Designing a minibinder against a Streptococcus intermedius TNT domain-containing protein

The target is a TNT domain-containing protein from Streptococcus intermedius, or possibly one domain of it. Its binding site combines a helical surface, where hydrophobic and charged residues mix, with a region of loops and strands.

Target sequence: MEAPSLAGANHSKTSTSLREFFKERGVVFSESGSKAGKESKIFKAEKVTLENGEVAYKSADLVNGQPVLVRSRNFLDEAGKIKWPAANGFVVDSAGNPITKPANLKAGQVIDRFGSNGGRFTSPVDNGEKLAFNTRGLPYPEGYQEYHQYEVVKDITKENILKAYNEVPQKLQYFLNERLSKYGNPVDVLSDVKKGQIAKVFGHGGGTQIQFGSNLEYYEILGFLKEVK

Starting binder, 88 residues: NKYPIRFARLLLRELSGDDDDYYGYSSSSSSRSSRTRRLIREAREIMDRAEAQGLPNDPRILARLAGIFFEIDPETAAEFIEFLAEFQ

Here is the predicted structure of the unmutated complex.
């Protein structure tokens, strides 16, 4: 396969929303894995021991064909699916709405996450102290996902987000618009970074969760976050 | 500068299906062939090396990435190539 040509206006009117093929295709297929014979069989989560000695259980949830691991069978329903909490795990008020406030992240602050920068949930790392894992409302074993820290490079404010959004190449603006406009104005969506306390879910709860408006990678490409090891 | 490699990472994440909204997390995803998983891993390694070496705009690296995208999904490769044209 020769390299595609970059010379001149060789692009046909190719739709840049081909990603719709992946994004619009829902998650499907589970019946091929259910050959347990007799009906009404309750899912039996296979126990595994991780290299660090931590015990975990295979859920019925698959990512890239591999079972997602959880720390306790109690985190799974009868079908073996993870029992995700309401309100993104935040403590809620009497009306059931998450109790949150603007995070107002400032340059120099450090946050962390168990998982890729394709997610939007993080926790603060104040004075070098990361939150205990069991306060974060995560069902996974601590060693299951890669741990990452990020430094806030530039204050995350609507003004700074708008400026950065206007300064990136137009194709990148278009990319962001395509992904974000269904949630609202892209600048407003990206600026909506909030924090609150995690309820008692998947552990003790009580930790601070910072919910970004969208994937951390967008904030990295816009110049607000950089990974620190 | 760094925009081509960073855009490639965004495209690759969408191809891999790892983009999820945590508490709206999809518990099922399409199976990927072993070939597709290998290509995704290869693309990640190329991107990581390019950034570590300070070569995020190396035309040979970008062409290799476009080739990998074409093997996974030709329409994604076209989108990447259109993005690169803004830097010519």
């Amino acid at each position: 396969m020769e390299a595609p040509s970059l010379a001149g206006a060789n692009h046909s009117k190719t739709s840049t929303s081909l990603r719709e093929f992946f994004k619009e295709r829902g998650v499907v297929f589970s019946e091929s894995g259910s050959k347990a014979g007799k009906e009404s069989k309750i899912f039996k989560a296979e126990k595994v021991t991780l290299e660090n000695g931590e015990v975990a259980y295979k859920s019925a949830d698959l990512v890239n064909g591999q079972p997602v691991l959880v720390r306790s069978r109690n985190f799974l329903d009868e079908a073996g699916k993870i029992k995700w909490p309401a309100a993104n795990g935040f403590v809620v008020d009497s009306a059931g709405n998450p109790i949150t406030k603007p995070a107002n992240l400032k340059a120099g602050q450090v946050i962390d996450r168990f998982g890729s920068n394709g997610g939007r949930f993080t926790s603060p790392v104040d004075n070098g102290e990361k939150l205990a894992f069991n306060t974060r409302g995560l069902p996974y074993p601590e060693g299951y996902q890669e741990y990452h820290q990020y430094e806030v490079v530039k204050d995350i404010t609507k003004e700074n987000i708008l400026k950065a959004y206007n300064e990136v190449p137009q194709k990148l603006q278009y990319f962001l618009n395509e992904r974000l406009s269904k949630y609202g104005n892209p600048v407003d969506v990206l600026s909506d970074v909030k924090k609150g306390q995690i309820a008692k879910v998947f552990g003790h709860g009580g930790g601070t969760q910072i919910q970004f408006g969208s994937n951390l990678e967008y904030y990295e490409i816009l110049g607000f976050l950089k990974e620190v090891k | 500068n760094k925009y081509p490699i960073r855009f490639a990472r965004l495209l690759l994440r969408e191809l891999s299906g790892d983009d999820d909204d945590y508490y709206g997390y999809s518990s099922s995803s399409s199976s990927r062939s072993s070939r597709t998983r290998r290509l995704i891993r290869e693309a990640r390694e190329i991107m990581d090396r390019a950034e570590a070496q300070g070569l995020p705009n190396d035309p040979r690296i970008l062409a290799r990435l476009a080739g990998i995208f074409f093997e996974i999904d030709p329409e994604t490769a076209a989108e990447f190539i259109e993005f690169l044209a803004e830097f010519q």

At the outset, binder helices 1 and 4 meet the target around K171, F175 and E217, while the loop after helix 1 reaches target W84 and F121. Every structure and every effect on binding described here comes from computation, not experiment. Each candidate makes one or more swaps in the best binder so far, called the reference, and is compared with it.

1. Consider Y25I. Does it raise, lower or preserve predicted binding? It roughly preserves it. In the binder's loop, Y25 rests against target V63, and isoleucine reaches target V68 and W84 as well. The binder shifts, however, and its D18 loses a hydrogen bond to target N64, which may offset the added packing. The starting design remains the reference.

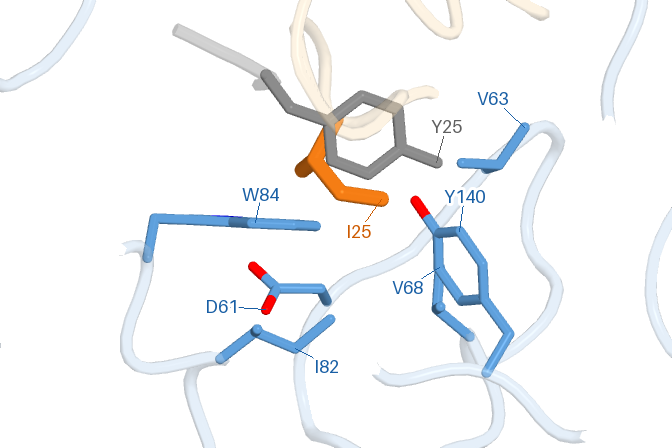
Y25I beside target V63, V68 and W84, with the old side chain gray, the new one orange and target residues blue. In every panel, a dashed line is a polar contact in that particular model; the text counts only contacts that most of the models share.

2. Is Y25L predicted to strengthen or weaken binding? Neither; it stays about the same. Leucine lies against target D61 instead of V63, and binder R13 and E86 lose their packing on target E217 and K171, respectively. Neither aliphatic replacement improves on tyrosine here, and the reference stands.

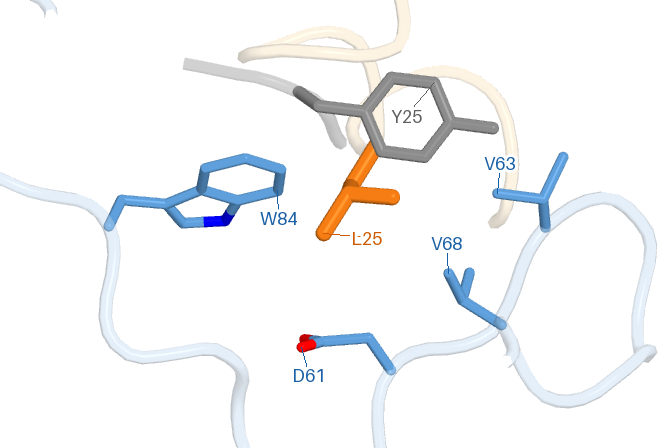
Y25L near target D61, V63, V68 and W84, with the old binder laid onto the new pose.

3. With L10F, D18Y, F83R and E86D, would the binder be expected to hold the target more firmly? No, less firmly. In the reference, binder L10 sits against target F175, E217 and Y218, D18 bonds to target N64, and F83 and E86 meet target K171. The candidate cannot be placed reliably, so its contacts are unknown. Arginine beside that lysine could be repulsive, but no swap can be singled out, and all are dropped.

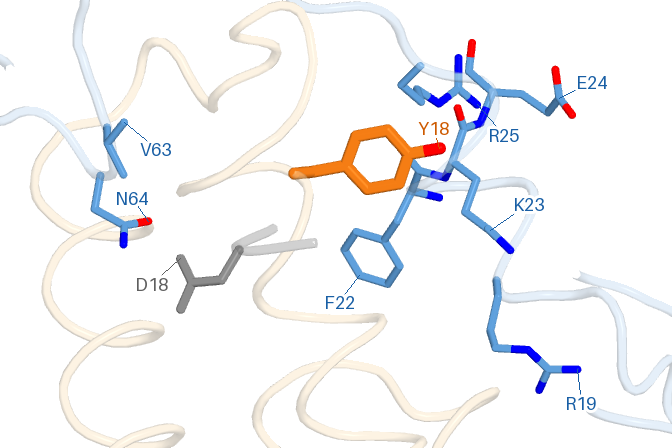
D18Y near target V63 and N64, with the candidate laid onto the earlier design's pose.

4. Consider R6K. Does predicted binding rise, fall or hold? It rises. On binder helix 1, R6 touches target I221 and hydrogen-bonds to the backbone of target E220. Lysine keeps the positive charge and the packing but gives up that bond, while binder R13 gains one to target S116. The benefit may come from the binder resettling around the shorter side chain. This candidate becomes the reference.

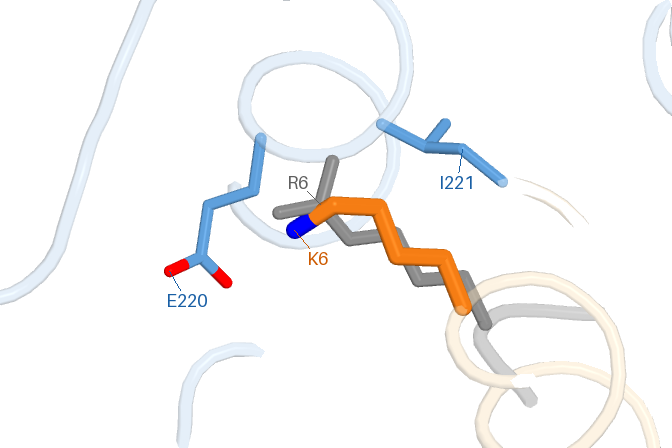
R6K beside target E220 and I221.

5. Are K6R, L11I, D20L and E82D together predicted to strengthen or weaken binding? To weaken it. Reference residues K6, L11 and E82 touch target I221, F175 and K171, respectively, and D20 forms a salt bridge with target R113 and hydrogen bonds with target S116. Leucine's side chain can make neither interaction, and K6R undoes a favorable swap. Either could matter, but there is no dependable model of the new complex. The reference is kept.

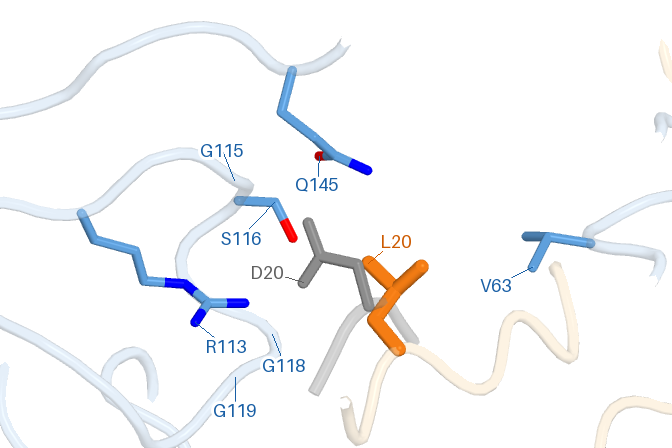
D20L among target R113, G115, S116 and G118.

6. Would L10Q and Y22H give a firmer predicted grip? No, a far weaker one. Binder L10 lies against target F175 and Y218, and Y22 against target W84, N88, F121 and L138. Both replacements are more polar and probably suit these largely hydrophobic surroundings less well, although the candidate's placement is too uncertain to show this. Neither is retained.

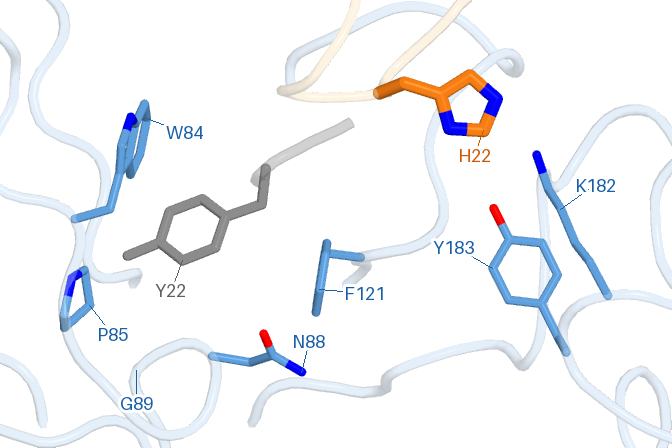
Y22H near target W84, N88 and F121, with the candidate laid onto the earlier design's pose.

7. Consider D18Y with E86K. Do they raise, lower or preserve computed binding? They lower it. Binder D18 hydrogen-bonds to target N64, and E86 lies along target K171 and bonds to its backbone. No trustworthy arrangement emerges for the candidate. Tyrosine may be too bulky, or the new lysine may repel target K171, and the pair is discarded.

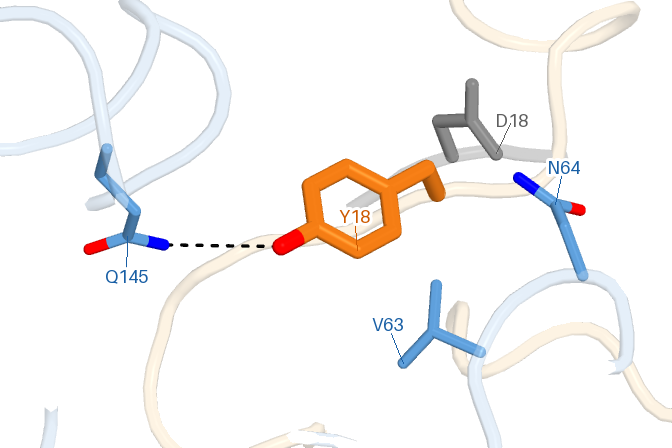
D18Y with target V63, N64 and Q145.

8. Is L10A predicted to strengthen or weaken binding? To weaken it greatly. Binder L10 spans target F175, E217 and Y218, and with alanine the binder finds no convincing position. Because this swap comes alone, it suggests that a methyl group is too little to fill this part of the interface. The reference keeps leucine.

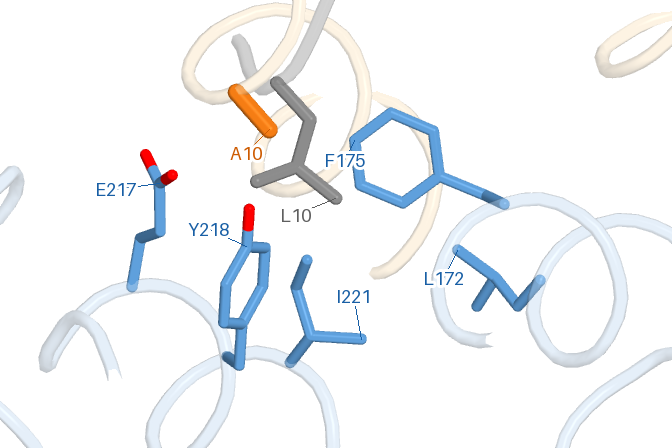
L10A facing target F175, E217, Y218 and I221.

9. With F7V and L10V, would the modelled binder hold on more firmly? Yes, far more firmly. Binder F7 touches target L172 and F175, whereas V7 touches only F175. V10 keeps target F175 and E217 but leaves Y218. As the binder moves, its E79 gains a salt bridge with target R179, while its R13 loses hydrogen bonds to target S116 and N117. Compact, branched side chains may let the helices seat better, though neither swap can take the credit alone. Both enter the reference.

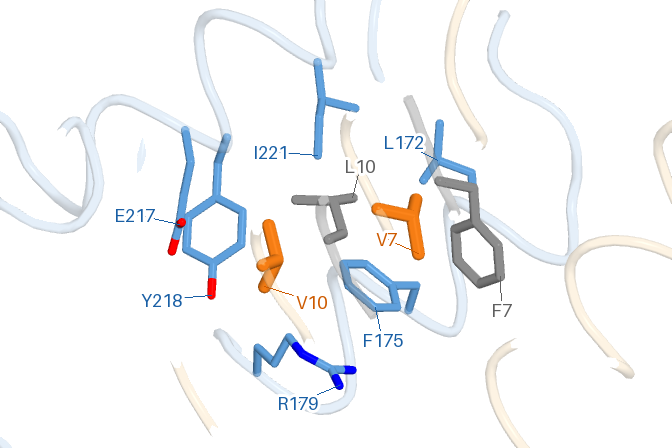
F7V and L10V against target L172, F175, R179, E217 and Y218.

10. Consider D20P, Y22G, Y23L and S27K. Does predicted binding rise, fall or hold? It roughly holds. Binder position 20 moves from target H11 to G118, and G22 only grazes target W84 and Y140. L23 keeps tyrosine's contact with target W84 but loses N88, and K27 has no lasting partner. The loop seems tolerant of substantial change, and the reference stays.

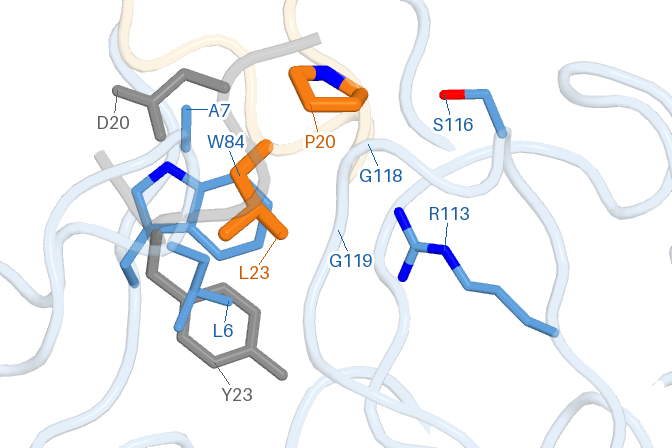
D20P and Y23L near target W84, R113 and G118, with the old binder laid onto the new pose.

11. Are S28I and R37Y predicted to strengthen or weaken binding? Neither; it is about the same. Binder position 28 has no stable contact before or after, while Y37 on helix 2 newly reaches target N64. The salt bridge to target R113 passes from binder D21 to D20, plausibly an even exchange. The swaps are not kept.

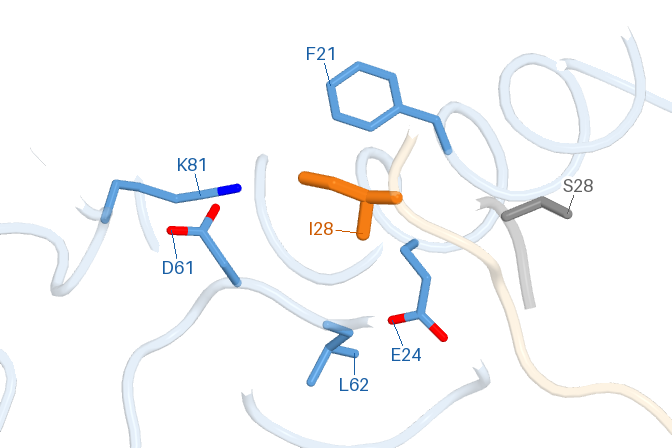
S28I near target D61, L62 and K81, with the old binder laid onto the new pose.

12. Would F83I be expected to tighten the binder's hold? No, it holds about as firmly as before. On binder helix 4, F83 meets target K171 and L172, whereas isoleucine meets K171 and F175. Binder K6 gains a salt bridge with target E220, but Y3 leaves target P169. Either hydrophobic side chain appears adequate, and the reference is unchanged.

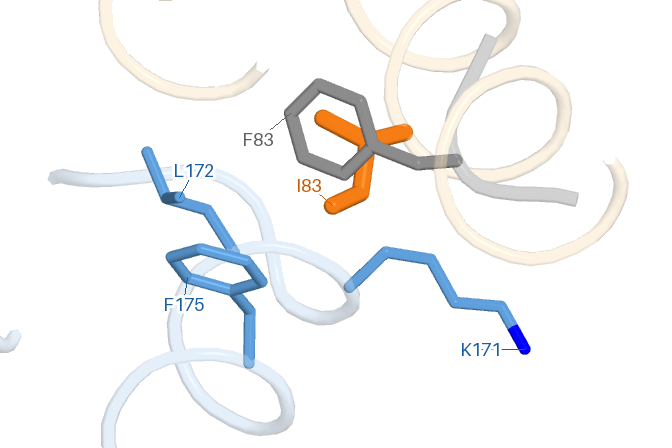
F83I beside target K171, L172 and F175.

13. Consider Y22G alone. Does it raise, lower or preserve modelled binding? It more or less preserves it. Binder Y22, which lay against target W84 and F121 in earlier references, has no persistent contact in this one, and neither does glycine. Removing the ring therefore seems to cost little. The swap is not adopted.

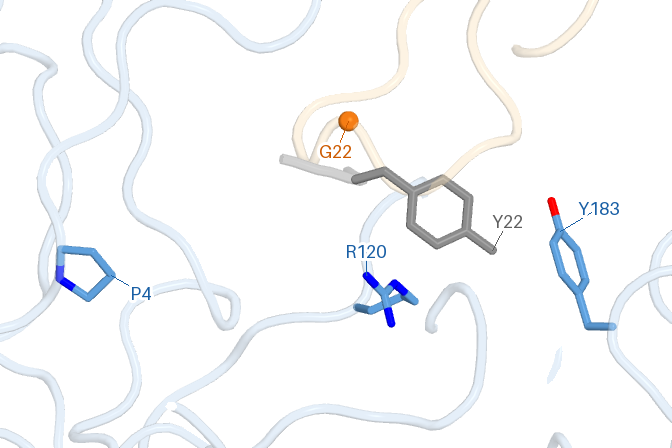
Y22G with target P4, R120 and Y183.

14. Are K2R and S30G predicted to strengthen or weaken binding? Neither, to any clear degree. Binder position 2 has no regular partner with either side chain, and glycine removes only S30's faint touch on target N64 and G65. Elsewhere, binder Y22 gains bonds to the backbone of target R136 and G137, while D21 loses its salt bridge with target R113. These changes may cancel, and the reference stands.

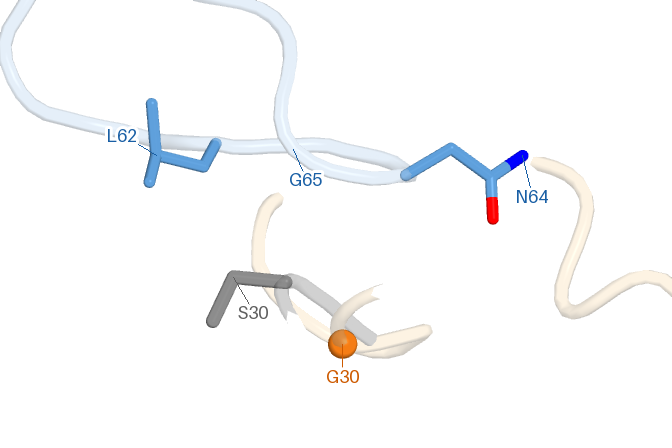
S30G near target L62, N64 and G65.

15. With V10A, would the binder be expected to hold more firmly? No, less firmly. Binder V10 touches target F175 and E217, but alanine reaches only F175. Binder D20 also takes over target R113 from D21, as it does harmlessly in candidate 11. Together with L10A, this suggests that position 10 needs more bulk than alanine offers. Valine stays.

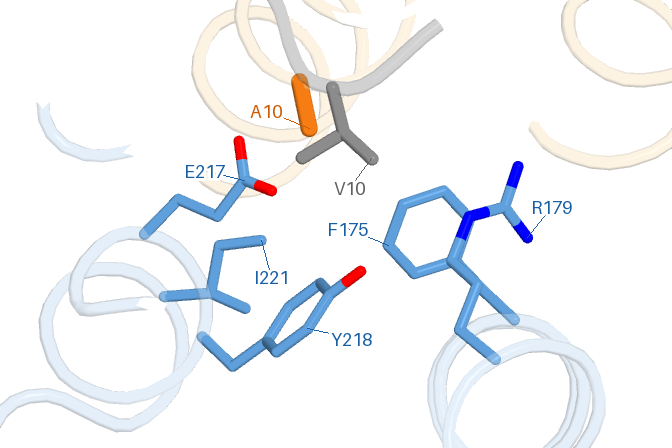
V10A facing target F175, E217 and Y218.

16. Consider K6M, V7F, E14S and G24Y. Does predicted binding rise, fall or hold? It falls sharply. In the reference, K6 lies against target E220 and I221, V7 touches target F175, E14 pairs with target R179, and G24 has no settled contact. The candidate's position is unresolved, so lost charges and crowding by the new rings are only possible explanations. None of the swaps is carried forward.

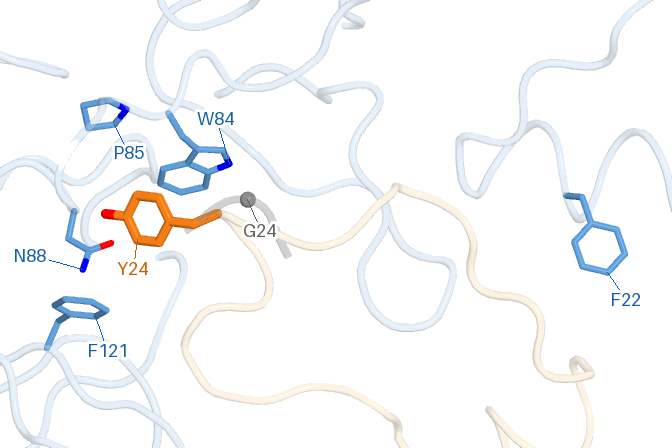
G24Y near target W84, P85, N88 and F121.

17. Is D20N predicted to strengthen or weaken binding? Neither; it stays about level. Binder D20 touches target H11, whereas asparagine settles against target G115 and S116, hydrogen-bonding to S116 and, through its backbone, to target R113. Binder D21 switches its salt bridge from target R113 to R120. The new bonds bring no clear gain, for reasons the contacts leave open, and the reference remains.

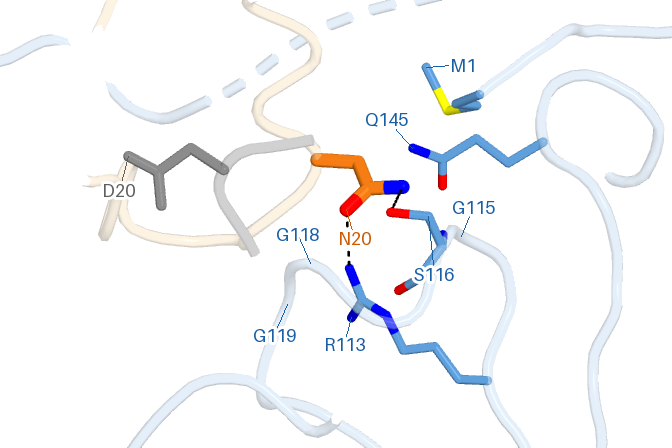
D20N near target R113, G115 and S116, with the old binder laid onto the new pose.

18. Would Y22G, Y25I, F83I and E86D together give a firmer predicted hold? Yes, a firmer one. Binder G22 gains a backbone hydrogen bond to target Y140, while position 25 remains without a steady partner. I83 keeps target K171 and trades L172 for F175. D86 also stays on target K171, adding a bond to its backbone and contact with target P169. Y22G, F83I and, in the starting design, Y25I each change little alone. E86D is never tried alone, so the gain could belong to it or to the combination. All four are kept.

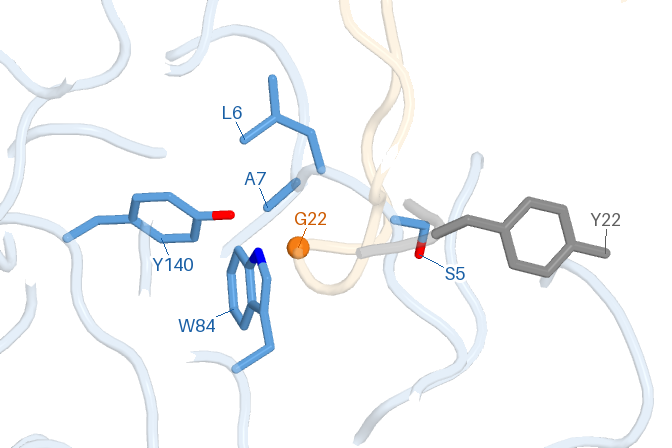
Y22G near target W84 and Y140, with the old binder laid onto the new pose.

The best design is candidate 18, which carries R6K, F7V, L10V, Y22G, Y25I, F83I and E86D. It is predicted to bind far better than the start, with a confidently modelled interface.

Its sequence: NKYPIKVARVLLRELSGDDDDGYGISSSSSSRSSRTRRLIREAREIMDRAEAQGLPNDPRILARLAGIFFEIDPETAAEFIEILADFQ

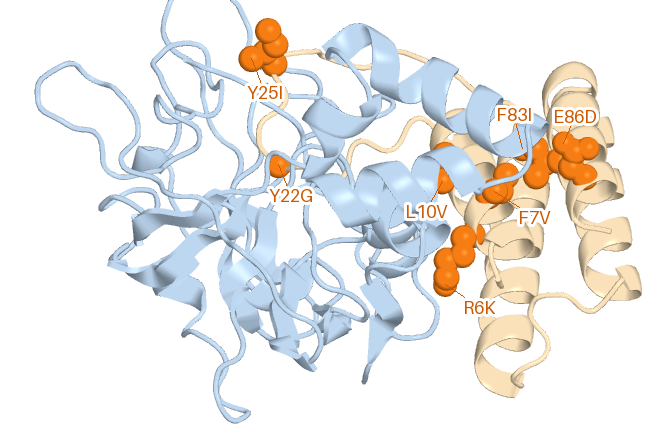
The whole final complex, with the target pale blue, the binder pale orange and side chains that differ from the start as orange spheres.

The predictions favor a binder that surrounds target F175 with aliphatic side chains, here V7, V10, L11 and I83, while binder Y3 covers target P169 and L172. Valines at 7 and 10 together do far better than phenylalanine and leucine, yet alanine at 10 appears too small. Complementary charges border this patch: binder K6 and R13 pair with target E220 and E217, binder E14 and E79 with target R179, and binder E82 with target K171, whose backbone bonds to binder D86.

In the loop, binder Y23 rests on target W84 and F121, and binder D18, D20 and D21 make polar contacts with target N64, S116 and R120, respectively. This region rearranges readily, and extra contacts there often leave predicted binding unchanged. The predictions argue most clearly against alanine at position 10. Less certainly, since these swaps come only in groups, they disfavor a polar or aromatic residue at 10, tyrosine at 18, loss of the acid at 14, and positive charges at 83 or 86 facing target K171.